# Reading side-chain changes in a TPS69 minibinder

The target is TPS69, from rosids.

Target sequence: MLSLQWLDLLKSMLREAEWLRDKSVPTMDDYMKNGYVSFALGPIVLPTLYLVGPKLSGKVVQDPEIRHLYELMSTFGRLLNDIRSFKRESEEGKLNAVSLCIIHGGGIITEEETIKEMMSFIATKRRELLKLVLQEKGSLIPRECKDLFWKMTRVLHLFYMKDDGFTSHEMINAVNAVIEEPIVLNEL

Starting binder: SRRRLIKRLIRDFKQVAKMFIDMYEALLDELDDDDDDNDEIKEELREIMEKQKKIMRELIRLLLQ

Predicted structure:
Amino acid sequence: MLSLQWLDLLKSMLREAEWLRDKSVPTMDDYMKNGYVSFALGPIVLPTLYLVGPKLSGKVVQDPEIRHLYELMSTFGRLLNDIRSFKRESEEGKLNAVSLCIIHGGGIITEEETIKEMMSFIATKRRELLKLVLQEKGSLIPRECKDLFWKMTRVLHLFYMKDDGFTSHEMINAVNAVIEEPIVLNEL
Amino acid sequence: SRRRLIKRLIRDFKQVAKMFIDMYEALLDELDDDDDDNDEIKEELREIMEKQKKIMRELIRLLLQ
Repeated sequence: MLSLQWLDLLKSMLREAEWLRDKSVPTMDDYMKNGYVSFALGPIVLPTLYLVGPKLSGKVVQDPEIRHLYELMSTFGRLLNDIRSFKRESEEGKLNAVSLCIIHGGGIITEEETIKEMMSFIATKRRELLKLVLQEKGSLIPRECKDLFWKMTRVLHLFYMKDDGFTSHEMINAVNAVIEEPIVLNEL
Repeated sequence: SRRRLIKRLIRDFKQVAKMFIDMYEALLDELDDDDDDNDEIKEELREIMEKQKKIMRELIRLLLQ
């Protein structure tokens, strides 16, 4: 199981490298579907998920609610990573969600405007995730398991708050402001 | 070329592996709340992390061949 997860990760990373080699510009949908696999959260979350709650069957792990929680968490993390690494990856010629948004938008909006829109989208994903974690009625997933996805979102937030020497302080402050914005239940 | 592709993949995979270790340890710290049962879970997760490090090393060896 662990070896298969790492193999899938490696395959998704190979896909990203092939897009770069071929000078292909994927759609945002294709980039993100591949990107939440290549972000490596599966090997972190899946072993932990089996240990922190009631015993889960493979059927529960394949349940649409689990996939939705995982996708929200992974999208949150991948987009934060891409915003932080945008300047470096642009200089290296690598694919990045910020660059792809600018390309697919025809170059009409600025990098600053693009990042602001992505931060708003990230905040939406964080709110959707919390809504699912707090939902008791109609959920088959044990609360302890859903809490793990929220805990991992907190880990991701703290990880990308830190100054890494490559991201401007202005960018770090803007990301933190969006992520630390209080969640108001009537906005869900 | 294929050699350049594999070289890039190895470099990127090593970066992902470093990030994985840091995030995994951060998650273990997040599990470090007020429940004594978490110590046993954390020990099992550390053993699992050591297995995962072995897998990462093996994948890098295979890519270098």

Every structure and binding outcome here comes from computation, and none from experimental measurement.

## 1. Arg8Ile and Gln15Arg

Could Arg8Ile and Gln15Arg give the binder a tighter predicted hold on the target? Yes, and this variant becomes the template. Ile8 keeps the contact with target Leu20 and adds Ala17, a nonpolar pair suited to isoleucine. Gln15 only grazes target Lys94, whereas Arg15 forms a salt bridge with Glu92, despite lying against the like-charged Arg88. Either substitution could supply the gain.

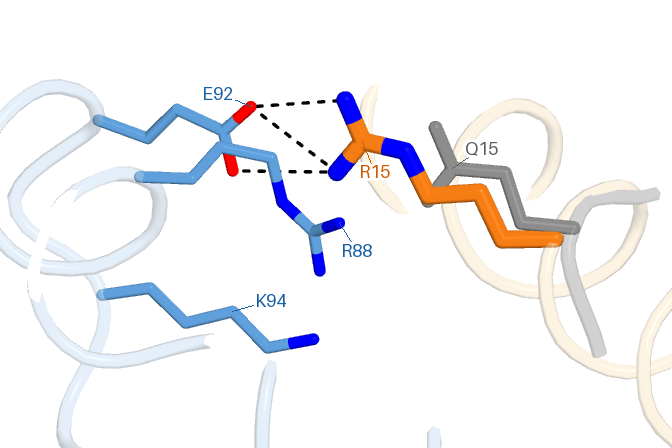
Gln15Arg beside target Arg88, Glu92 and Lys94, with the old side chain gray, the new one orange and target residues blue. These views use one predicted model apiece and draw its polar contacts as dashes; a bond that most other predictions lack is treated as absent in the text.

## 2. Ile55Trp

Does Ile55Trp make the modelled association less stable? Yes, far less. On the binder's second helix, Ile55 fits against target Leu2, Ser3 and Trp6. Tryptophan loses Leu2, and contacts with target Leu9 and Met152 vanish elsewhere, suggesting that the bulky ring disturbs how both helices sit.

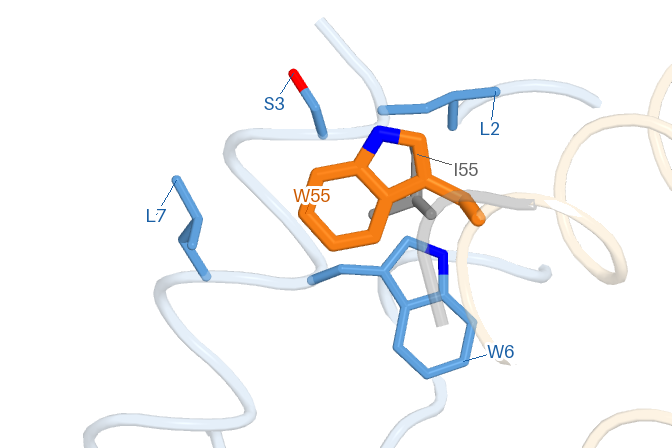
Ile55Trp with target Leu2, Ser3, Trp6 and Leu7.

## 3. Leu9Met and Tyr24Thr

Is the variant with Leu9Met and Tyr24Thr predicted to bind better than the template, worse, or the same? Worse. On the first helix, Met9 retains target Met13 and Leu14 but trades Leu10 for Ala17. The short Thr24 scarcely reaches target Ile44, which tyrosine rests against. Either change could loosen the nonpolar fit.

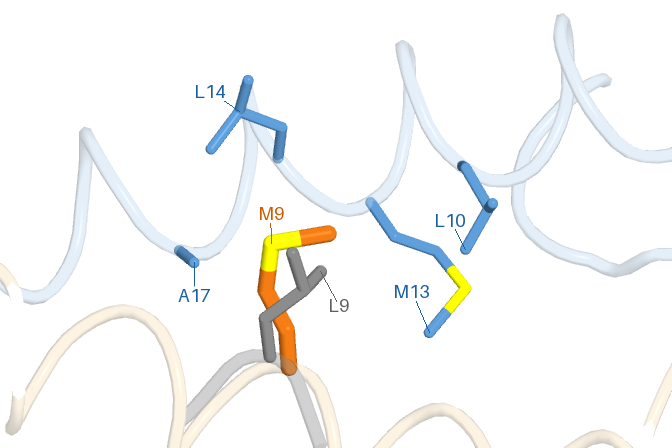
Leu9Met with target Leu10, Met13, Leu14 and Ala17.

## 4. Asp12Glu and Glu44Val

Could Asp12Glu and Glu44Val tighten the computed hold? No, it loosens. Glu12 preserves the salt bridge to target Lys94, but its longer side chain brings negative charge near target Glu92, which loses a salt bridge to binder Arg11. Val44 still touches target Leu51. Repulsion is a plausible cause, though the valine may contribute.

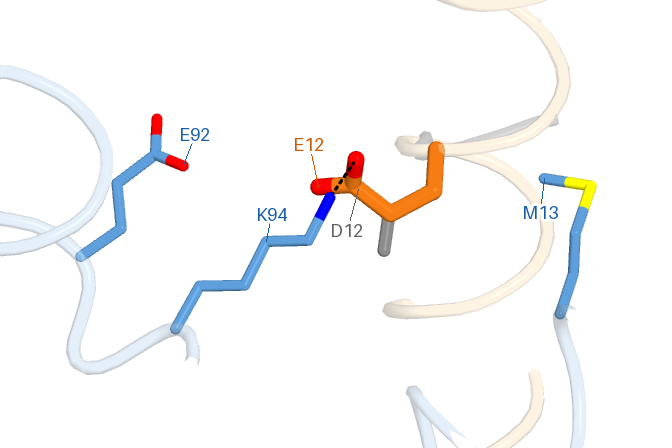
Asp12Glu with target Met13, Glu92 and Lys94.

## 5. Leu9Gln and Leu45Val

Do Leu9Gln and Leu45Val destabilize the predicted association? Yes, severely. Of target Leu10, Met13 and Leu14, the polar Gln9 keeps only Leu14. Leu45 spans target Pro47, Thr48 and Leu51, while the shorter valine just brushes Leu51. Thinning two hydrophobic patches at once probably explains the large drop.

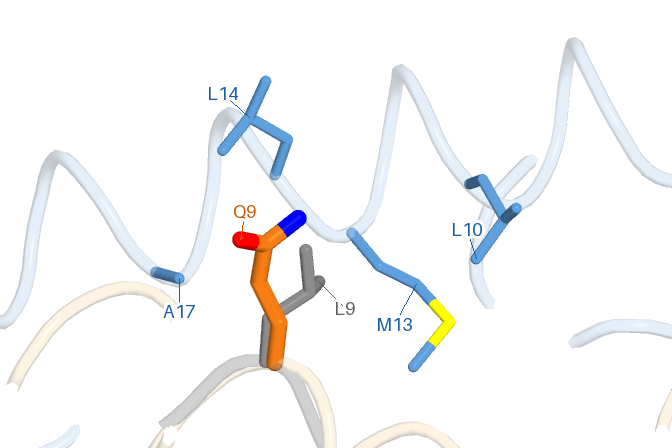
Leu9Gln with target Leu10, Met13, Leu14 and Ala17.

## 6. Asp29Asn

Is Asp29Asn expected to bind better, worse, or the same? About the same, so the template stays. Neither side chain at this first-helix position makes a lasting contact with the target, and removing the charge seems to matter little.

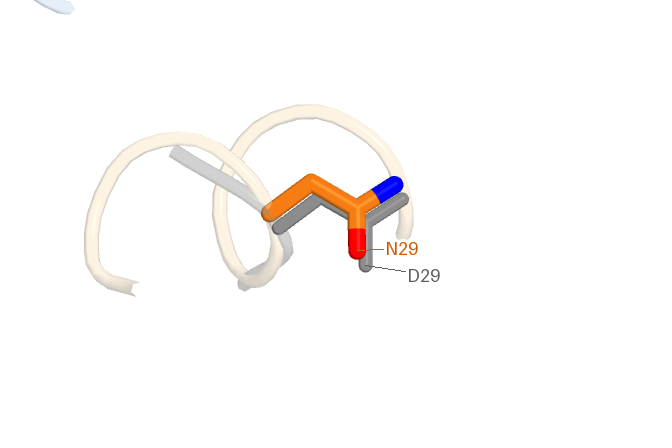
Asp29Asn, with no target residue near enough to be drawn.

## 7. Glu30Asp and Glu44Asp

Could Glu30Asp and Glu44Asp strengthen the modelled grip? No, it becomes much weaker. Both keep the charge and remove one carbon. Asp30 still forms the salt bridge to target Arg154 but loses glutamate's contacts with Lys151 and Val155, while Asp44 still meets target Leu51. Reach may matter, and aspartate is also a poorer helix former, which could hurt at either site.

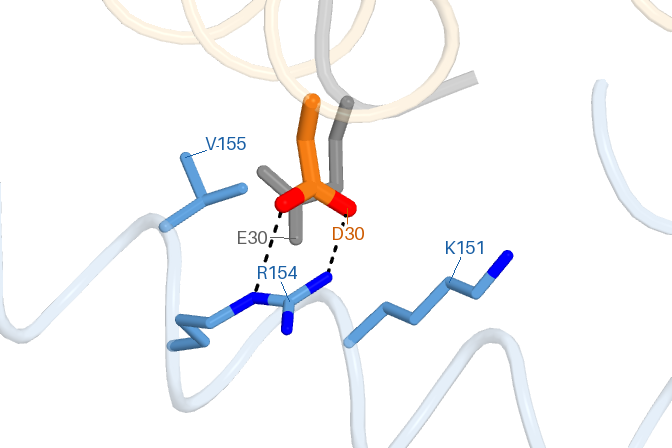
Glu30Asp with target Lys151, Arg154 and Val155.

## 8. Ile41Met and Leu45Ser

Do Ile41Met and Leu45Ser make the computed complex less stable? Yes, they do. Met41 touches target Leu51 just as isoleucine does. The small, polar Ser45 gives up target Pro47 and Thr48 and hardly reaches Leu51, and binder Leu27 loses Thr48 too. That makes serine the likelier cause, though it is not tested alone.

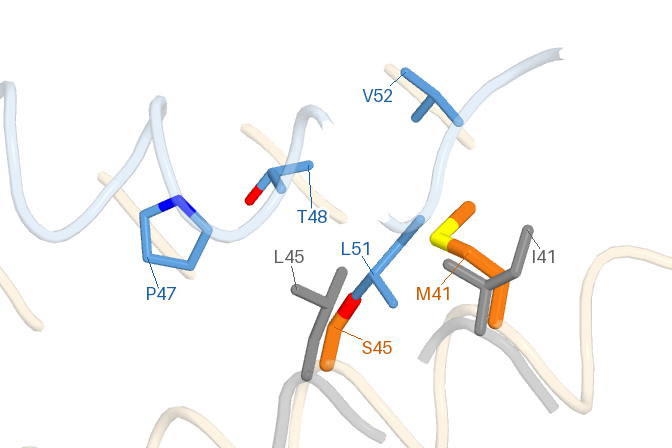
Leu45Ser and Ile41Met with target Pro47, Thr48, Leu51 and Val52.

## 9. Ala26Met and Met56Leu

With Ala26Met and Met56Leu, is predicted binding better, worse, or the same? Much the same, and neither is kept. Ala26 skims target Val155, whereas methionine lies across Val155, Leu158 and Phe159. Leu56 retains the contact with target Trp6, although binder Gln52 no longer nestles against that ring. The added contact brings no net gain, perhaps because the effects cancel.

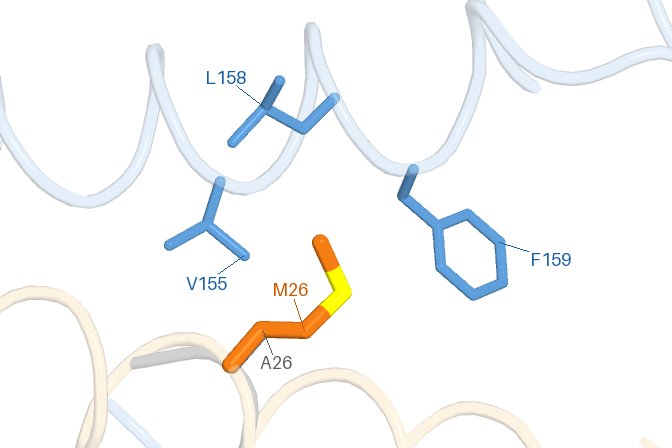
Ala26Met with target Val155, Leu158 and Phe159.

## 10. Tyr24Phe

Could Tyr24Phe give a firmer predicted hold? No, a looser one. Only a hydroxyl is removed, and the ring still rests on target Ile44. Elsewhere, binder Ile48 loses target Leu2 and binder Gln52 gains side-chain contact with target Pro43. These small shifts do not clearly explain the result.

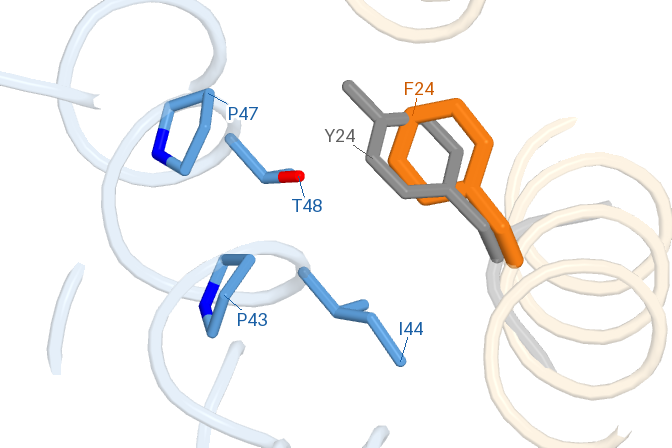
Tyr24Phe with target Pro43, Ile44, Pro47 and Thr48.

## 11. Glu44Lys

Does Glu44Lys make the modelled association less stable? No, it becomes more stable, and Lys44 joins the template. Both side chains lie against target Leu51, and no salt bridge appears, so the contacts leave the gain unexplained. One possibility is that positive charge sits better among the binder's many nearby acidic residues.

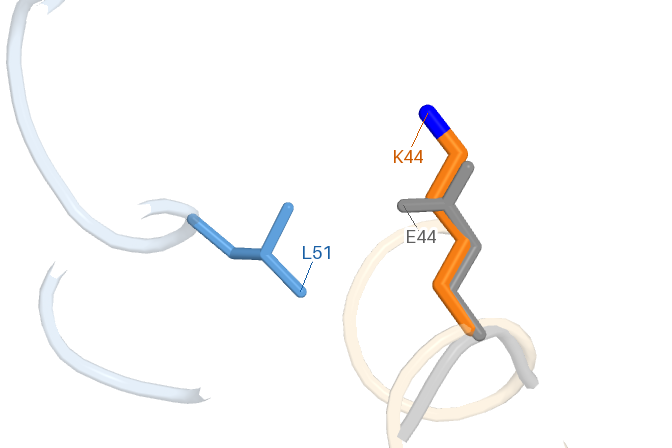
Glu44Lys beside target Leu51.

## 12. Phe13Tyr and Glu30Ser

Do Phe13Tyr and Glu30Ser leave computed binding better, worse, or the same? Worse. Phe13 sits among target Trp6, Leu9, Leu10 and Met13, while tyrosine brings a hydroxyl to this greasy patch and loses Leu9. Ser30 drops the salt bridge to target Arg154 and only grazes Lys151 and Val155. Both changes could be costly.

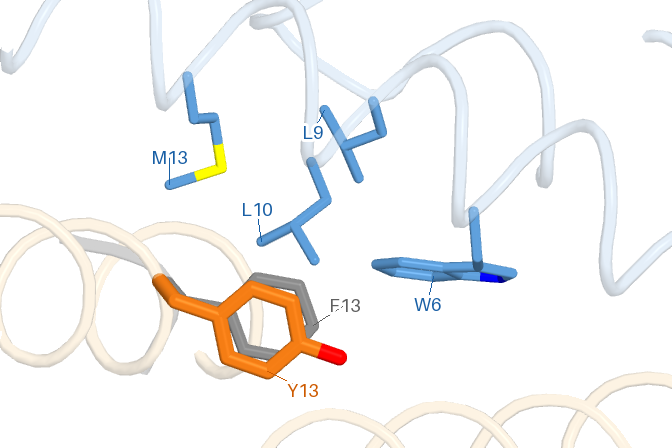
Phe13Tyr with target Trp6, Leu9, Leu10 and Met13.

## 13. Asp12Phe

Could Asp12Phe tighten the predicted hold? No, it slackens. The ring touches target Glu16, Ala17, Leu20 and Lys94, but cannot replace aspartate's salt bridge to Lys94. As in the Asp12Glu variant, binder Arg11 also loses its bridge to target Glu92. This charged network appears to be worth more than the extra surface covered.

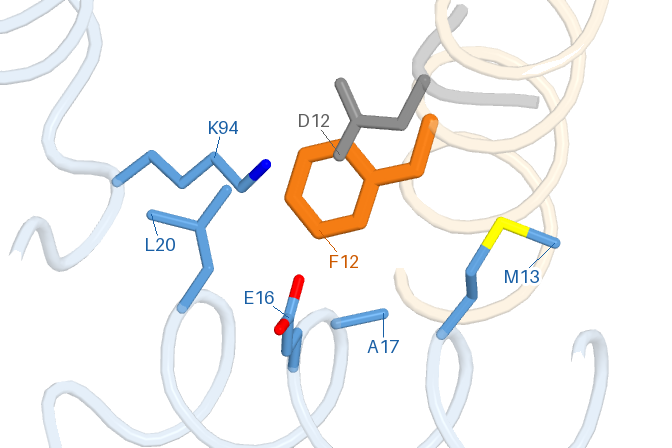
Asp12Phe with target Met13, Glu16, Ala17, Leu20 and Lys94.

## 14. Tyr24Phe and Leu45Phe

Are Tyr24Phe and Leu45Phe expected to destabilize the association? Yes, it becomes less stable. Phe24 again keeps target Ile44, while Phe45 holds target Thr48 and Leu51 but misses Pro47. A flat ring may fit less well than leucine, but Tyr24Phe already hurt on its own and could account for the decline.

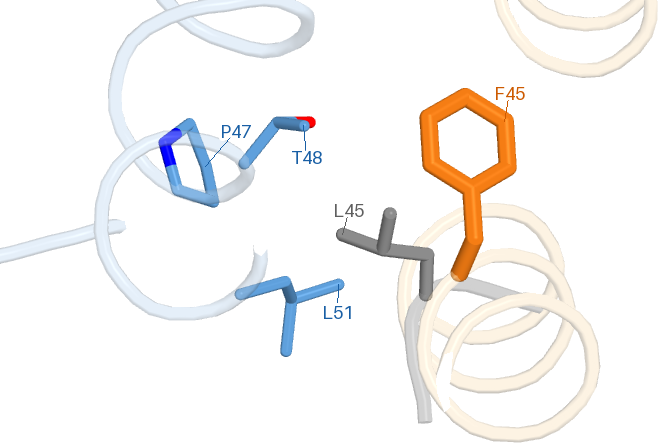
Leu45Phe with target Pro47, Thr48 and Leu51.

## 15. Leu31Arg and Ile55Val

Is the variant with Leu31Arg and Ile55Val predicted to bind better, worse, or the same? Far worse, and it cannot be placed reliably on the target, so its contacts are unknown. In the template, Leu31 lightly touches target Thr48, Val52 and Lys151, and Ile55 meets target Leu2, Ser3 and Trp6. Arginine might repel Lys151, or valine might leave a gap, but both are guesses.

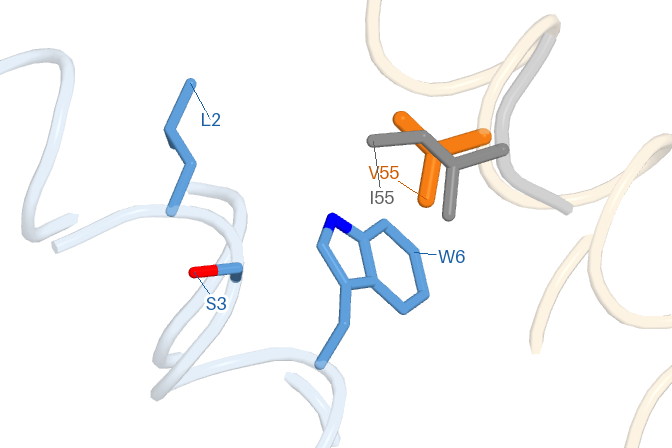
Ile55Val with target Leu2, Ser3 and Trp6, in an uncertain placement.

## 16. Tyr24Gln and Leu27Phe

Could Tyr24Gln and Leu27Phe give the binder a tighter modelled hold? Yes, and both are carried forward. Gln24 maintains the contact with target Ile44. Phe27 keeps target Ile44, Thr48, Lys151 and Met152 while exchanging Leu148 for Val155. The gain comes despite binder Gln52 losing its hydrogen bond to target Trp6. The slimmer glutamine may make room for the neighboring ring, though neither substitution is tested alone.

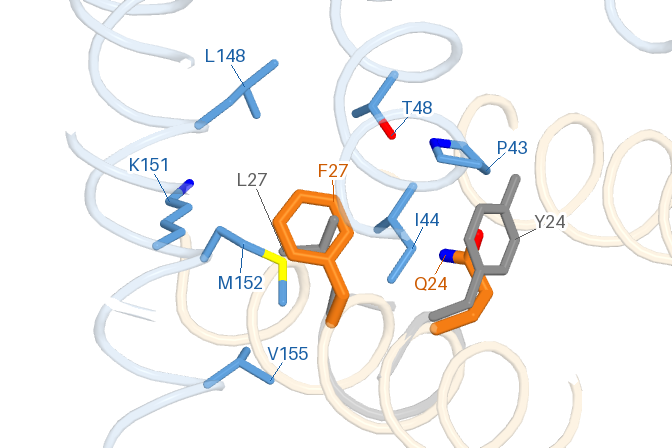
Leu27Phe and Tyr24Gln with target Pro43, Ile44, Thr48, Leu148, Lys151, Met152 and Val155.

## What TPS69 asks of a binder

The best design carries Arg8Ile, Gln15Arg, Tyr24Gln, Leu27Phe and Glu44Lys. It is predicted to bind far better than the starting design, with a confidently modelled interface.

Final binder: SRRRLIKILIRDFKRVAKMFIDMQEAFLDELDDDDDDNDEIKEKLREIMEKQKKIMRELIRLLLQ

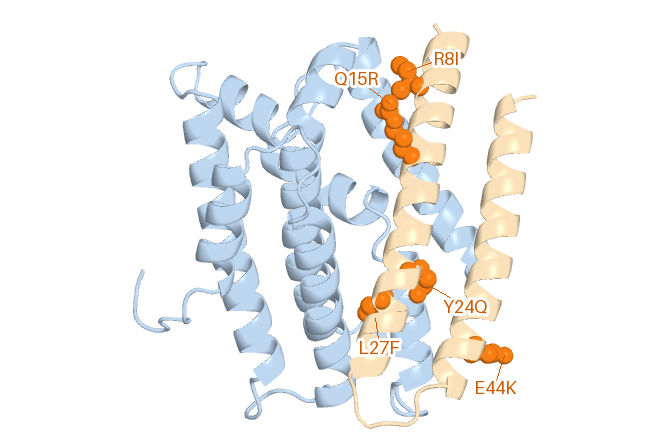
The whole final complex, with the target pale blue, the binder pale orange and side chains that differ from the start as orange spheres.

The predictions favor closely fitted hydrophobic side chains along both helices. Binder Leu9, Phe13 and Ile55 cover the target's first helix, from Leu2 to Leu14, with Ile8 reaching Leu20. Binder Leu45 covers target Pro47, Thr48 and Leu51, and Phe27, paired with Gln24, spans target Ile44 and Met152. Binder Phe20 and Met23 also make broad contacts, but are never varied.

Around this core, the models favor complementary charges of the right length: binder Asp12 for target Lys94, Arg11 and Arg15 for target Glu92, and Glu30 for target Arg154. Lysine is preferred to glutamate at binder position 44, for reasons that remain unclear.

The clearest things to avoid, each predicted to hurt on its own, are tryptophan at binder position 55 and phenylalanine at 12 or 24. Paired substitutions also argue, less directly, against polar residues at 9 and 13 and shorter ones at 30 and 45. Extra contact alone does not earn a better prediction, particularly when it costs a salt bridge.